A loop tryptophan is the most distinctive residue of this site on a Bacteroidota 3'-5' exonuclease, a surface it shares with hydrophobic helix residues, lysines and acidic side chains. The binder is a nanobody. All structures and binding effects here are computed, and would need experiments to confirm them.

Target sequence: MNIVKEISKEEIKDLPLWKFEGQITLVEKDEDWDEVIPKLWRAEILGFDTEAKPVFRKGQYNPVSLIQLATDDEVFLIRNLLCGFPGDLIRIFEDPAIIKVGAAIHDDLKDLQKLRKFKPAGFEDIGVIARENGMLQSGAKNLTAIFLKKRISKAQQTSNWEKAELTEAQMDYAATDAYLGLKVYEVFEEIGWV

Starting nanobody: QVQLQESGGGLVQAGGSLRLSCAASGSTFDILVSGWYRQAPGKEREQVAGILIFGLTNYADSVKGRFTISRDNDTVYLQMNSLKPEDTAVYYCAAATSVRGLRRGTYDYWGQGTQVTVSS

Predicted structure:
């Protein structure tokens, strides 16, 4: 079976706009971890992404302020500056038996390691997998269009992720970004690329 | 919620052809894989064919070269050629929001089935 290696901007515009429509769980308090951690441990694969407040001045750095973890039916939006970055979550990130998969995650991992030291294991990048298997495009937008036949919005990409209350649009965007990595990875499993 | 409705079943002589249709309605947006299953009396349900949203297909060995799965938006088809009495079964349409359902047989939505009877 031949898989299309790339998709044009015009073809993407014709695809339906996609967002995650399942349960979004906002993790904002230390107490929330008691319910969340067991759900994460039960997953075989988690969609993964992070967000930070954009930097507009040279030499400035903003820490990771949102960690997204997606399961098939629920996405956890972890406001780590509010609820912490606990040892229980770090153990999940260090466990090679739980796959964490996202798009272009190299810098995301480096930024997470600035918060606390840990040895990541089980992290996968759909862009890397795609390139290794002959795709001509490897970005999240392109892979979602090719393999899921959906287009995604980038409207919230550079929004302020340190706001007191995230908007519905911010939550939809963040959840969708983590979820798409999970869904594309599942296709890669089915077609034998992983 | 997604509802699946099969049609096109019936009685046909061995060597003949039928085309099954599966119309999906409701919240169909997140469906990534569709398939056809069949169940003969006293037997377990078995996969016949599957199709991913981007067009990749697979087939049971017993139907390869005779059956063709296809899709057009919210409708999935099964073209059945060179039918044999052994193909007699209730045929079910299935759909899932996870492609892992194809390999594991764990589909989220099922139709009520349509009878196919192949006489010798």

## Step 1: F54Y and T97N

Think of F54Y with T97N as a large predicted downgrade from the starting design. Originally, Phe54 in CDR2 rests against target Phe147, Lys149 and Val187, while Thr97 in CDR3 has a backbone hydrogen bond with target Lys183. The variant cannot be placed reliably. An added hydroxyl may suit that mostly nonpolar patch poorly, though Asn97 could also be responsible.

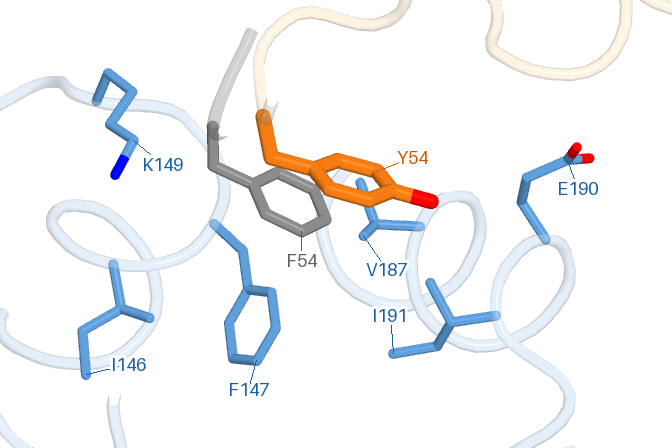
F54Y, with the old side chain in gray, the new in orange, and target residues including Phe147, Lys149 and Val187 in blue. In every panel, a dashed line is a polar contact in that particular model; the discussion ignores those that don't recur across predictions.

## Step 2: F54S, V99P, R100F and L102W

With F54S, V99P, R100F and L102W, predicted association deteriorates. Ser54 keeps only target Phe147, and Phe100 in CDR3 gives up arginine's salt bridges to target Glu44 and Glu189. Pro99 preserves valine's contacts, and Trp102 trades packing for a backbone hydrogen bond with target Glu190. Binder Leu56 gains target Ile3 and binder Arg104 pairs with target Glu189, apparently without covering the losses.

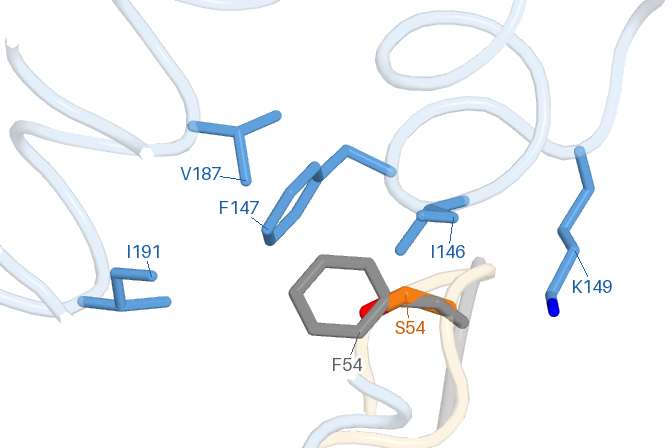
F54S beside target Phe147, Lys149 and Val187.

## Step 3: L56M and R100I

Once L56M and R100I are introduced, the nanobody becomes a weaker binder in the model. Met56 in CDR2 lies against target Met1 and Ile191, as leucine does. Ile100 still meets target Glu186 but cannot form salt bridges with Glu44 and Glu189. That loss seems the likelier cause, even though binder Val99 gains target Glu190.

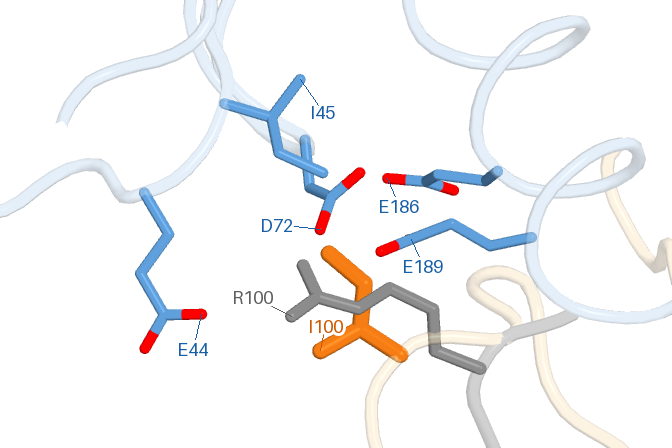
R100I near target Glu44, Glu186 and Glu189.

## Step 4: I53V, R100Y, L102F and R103S

As for I53V, R100Y, L102F and R103S, this combination is predicted to bind more tightly, and it becomes the current lead. Tyr100 exchanges the salt bridges for a hydrogen bond to target Glu189, and lies against Glu186 and Glu190 in the same helix. Ser103 hydrogen-bonds to target Glu190 through both backbone and side chain, whereas Arg103 only grazes it.

Val53 keeps target Leu148 and Lys149, while Phe102 has less contact with target Glu190 than leucine does. The new hydrogen bonds plausibly explain the gain, but no mutation is isolated.

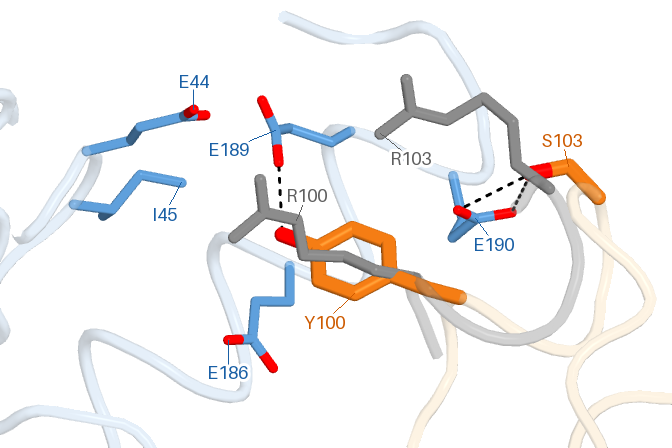
R100Y and R103S with target Glu186, Glu189 and Glu190.

## Step 5: F54Y and Y100N

The F54Y, Y100N form is expected to grip far less tightly than the current lead, and it has no dependable binding geometry. In the lead, Phe54 also reaches target Ile3, another nonpolar neighbour with nothing to offer a hydroxyl. Asn100 may be too short to reproduce tyrosine's bond to target Glu189.

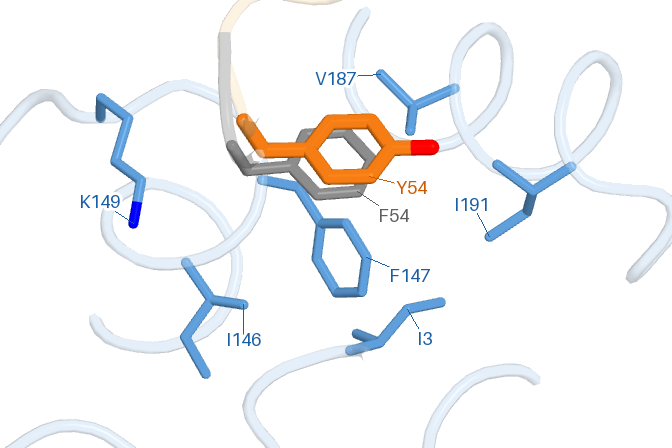
F54Y among target Ile3, Phe147, Lys149 and Val187.

## Step 6: L56I, T97D, Y100L and S103R

Think of L56I, T97D, Y100L and S103R as a large downgrade to computed binding. Leu100 loses the hydrogen bond to target Glu189 and merely skims the surface. Ile56 moves from target Met1 and Ile191 to Ile3, and binder Phe54 loses target Lys149. Asp97, like the lead's threonine, hardly reaches target Lys183. Arg103 keeps the backbone bond and forms a salt bridge with target Glu190, which does not rescue the set.

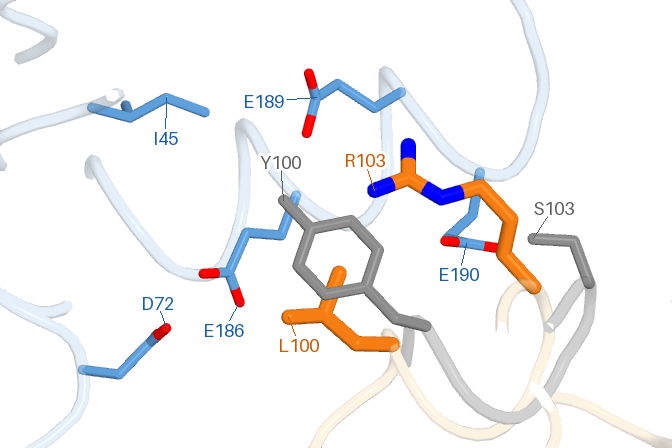
Y100L and S103R near target Asp72, Glu186, Glu189 and Glu190.

## Step 7: F54Y, Y100M, F102M and S103R

With F54Y, Y100M, F102M and S103R, modelled association deteriorates sharply. No trustworthy complex emerges, so the new contacts are unknown. Met100 lacks a hydroxyl for target Glu189, and Tyr54 again accompanies an unplaceable binder, though never as the sole mutation.

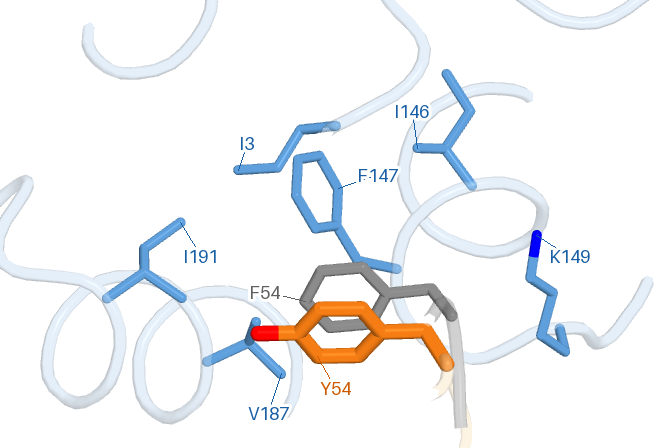
F54Y with target Ile3, Phe147 and Val187.

## Step 8: F29A, V53L, T57Q and S103V

Once F29A, V53L, T57Q and S103V are introduced, the nanobody becomes a much weaker predicted binder, with no settled position. Ala29 removes the CDR1 ring that lies against target Pro16, Trp18 and Lys150, and Val103 cannot offer serine's hydroxyl to target Glu190. Either could matter, as could the larger CDR2 side chains.

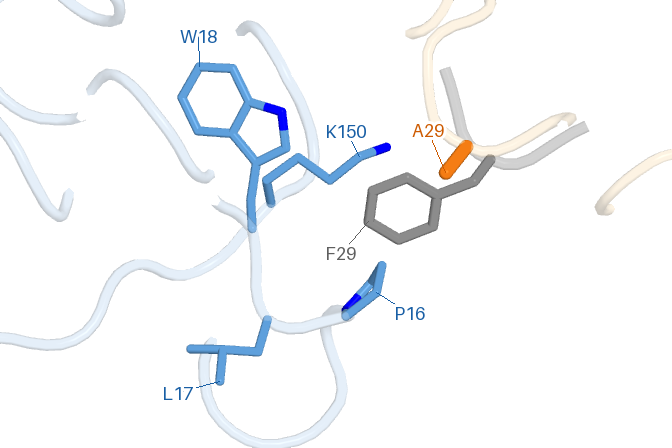
F29A beside target Pro16, Trp18 and Lys150.

## Step 9: F29D, V53I, F54S and T97E

As for F29D, V53I, F54S and T97E, the variant is computed to bind far more loosely, and its placement is unresolved. It loses the rings that meet target Trp18 and Phe147. It also adds negative charge against an acid-rich site, which may compound the lost packing.

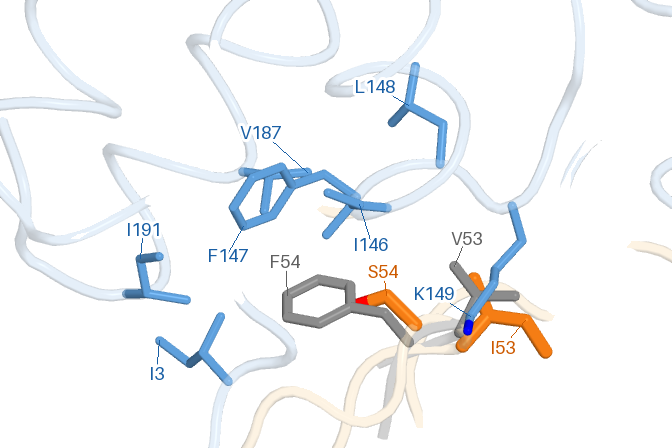
F54S and V53I near target Phe147, Leu148 and Lys149.

## Step 10: F29Y and L56G

The F29Y, L56G form is predicted to grip less tightly. Tyr29 retains phenylalanine's contacts and adds a hydrogen bond to the backbone of target Leu17. However, Gly56 has no side chain to cover target Met1 and Ile191, and binder Leu32 loses target Leu148. The missing hydrophobic contact probably outweighs the added bond.

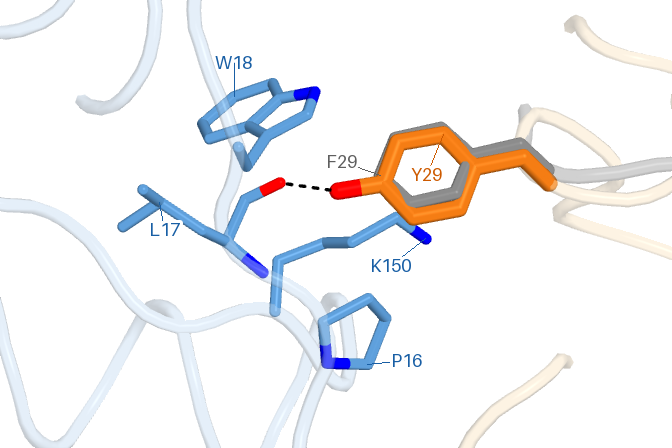
F29Y with target Pro16, Leu17, Trp18 and Lys150.

## Step 11: L52S, F54L, L56M and S103D

Think of L52S, F54L, L56M and S103D as a large downgrade to expected binding. Without a credible bound arrangement, the causes remain guesses. Leu54 may cover target Phe147 less well than a flat ring, and Asp103 may repel target Glu190. The replaced Leu52 only brushes target Ile191.

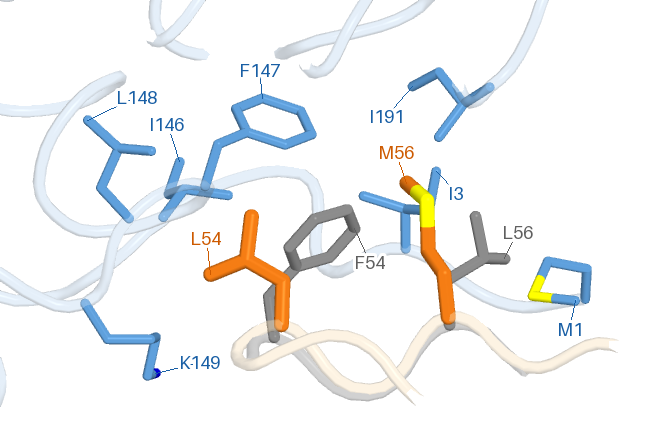
F54L and L56M, overlaid on the earlier design's pose, near target Met1, Phe147 and Ile191.

## Step 12: F29Y and F54N

With F29Y and F54N, predicted association falls steeply, leaving the binder's position uncertain. Because Tyr29 keeps its contacts in step 10, suspicion falls more on Asn54, a small polar substitute for the ring against target Ile3, Phe147 and Val187.

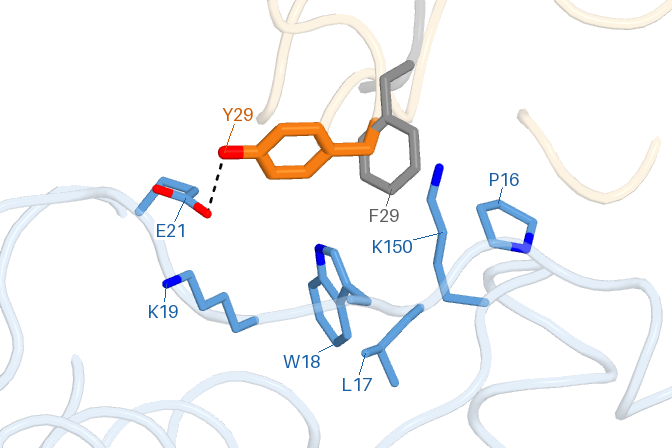
F29Y near target Pro16, Trp18, Glu21 and Lys150.

## Step 13: S34M and T97R

Once S34M and T97R are introduced, the nanobody becomes a tighter binder in the model, and both mutations join the current lead. Where Thr97 scarcely meets target Lys183, the long, positive Arg97 forms a salt bridge with target Asp73. Position 34 in CDR1 has no consistent target contact before or after, so contacts cannot explain any contribution from it.

Binder Phe29 also rearranges, giving up packing against target Pro16 and Trp18 and its backbone bond with Lys150. It now lies against target Phe20 and Glu21, with a backbone hydrogen bond to Trp18. The salt bridge is an attractive explanation, but these effects are not separated.

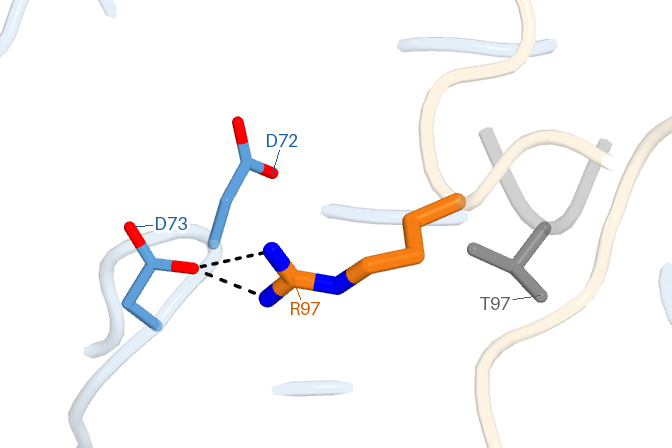
T97R beside target Asp72 and Asp73.

## Step 14: G55L and Y100F

As for G55L with Y100F, the pair is predicted to bind much more loosely than the current lead, and the binder shifts. Phe100 lacks the hydroxyl for target Glu189 and holds no lasting contact. Leu55 only grazes the patch around target Phe147, while binder Val53 loses target Lys149 and binder Phe54 loses target Val187. Both the missing hydroxyl and the bulk replacing glycine may contribute.

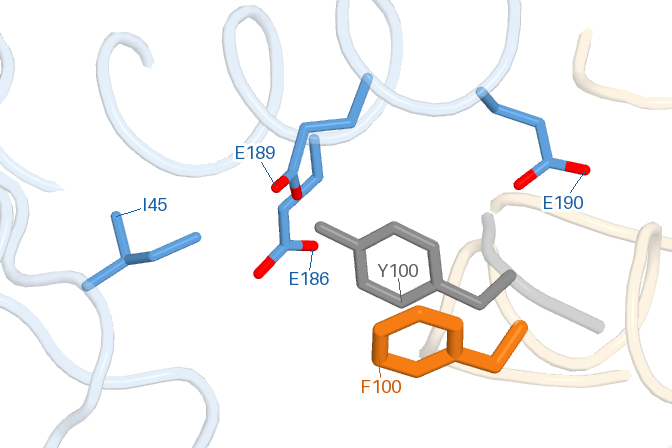
Y100F near target Glu186, Glu189 and Glu190.

## Step 15: D30T and S103G

The D30T, S103G form is expected to grip far less tightly, and it yields no convincing complex. Asp30 in CDR1 makes only glancing contact with target Tyr179, whereas Ser103 hydrogen-bonds to target Glu190. Glycine removes that hydroxyl and may loosen CDR3, although D30T could share the blame.

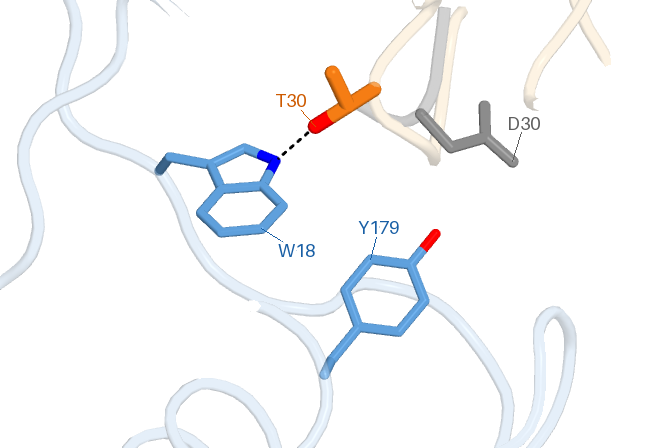
D30T with target Trp18 and Tyr179.

## What the target wants

The best design is the step 13 lead, carrying S34M, I53V, T97R, R100Y, L102F and R103S. Its predicted binding is far better than the starting nanobody's, and its interface is modelled with moderate confidence.

Final nanobody: QVQLQESGGGLVQAGGSLRLSCAASGSTFDILVMGWYRQAPGKEREQVAGILVFGLTNYADSVKGRFTISRDNDTVYLQMNSLKPEDTAVYYCAAARSVYGFSRGTYDYWGQGTQVTVSS

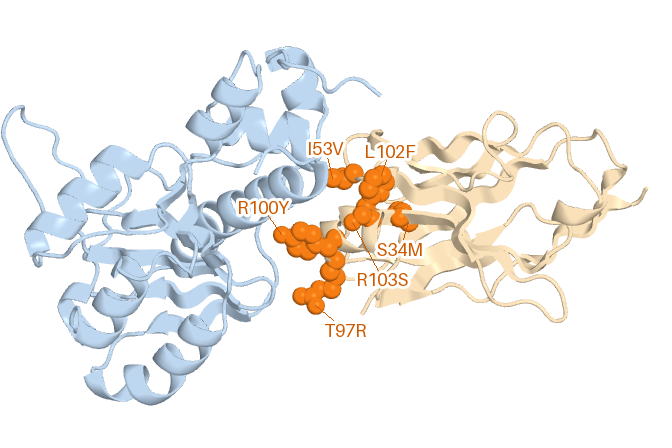
The final complex, with the target in pale blue, the binder in pale orange and side chains changed from the start as orange spheres.

The predictions favor hydrophobic packing from CDR1 and CDR2. Binder Phe54 covers target Phe147, Lys149 and Val187, flanked by Val53 against target Leu148 and Leu56 against target Met1. Binder Phe29 supplies an aromatic ring beside target Phe20 and Tyr179.

In CDR3, they favor partners for the target's acids: Arg97 for target Asp73, Tyr100 for target Glu189 and Ser103 for target Glu190. Binder Val99 and Phe102 add nonpolar packing along the acidic helix.

The predictions argue against replacing Phe54, removing the ring at 29, enlarging Gly55, stripping the side chain from 56, or losing the hydroxyls at 100 and 103. Every step combines mutations, so each of these preferences remains an inference.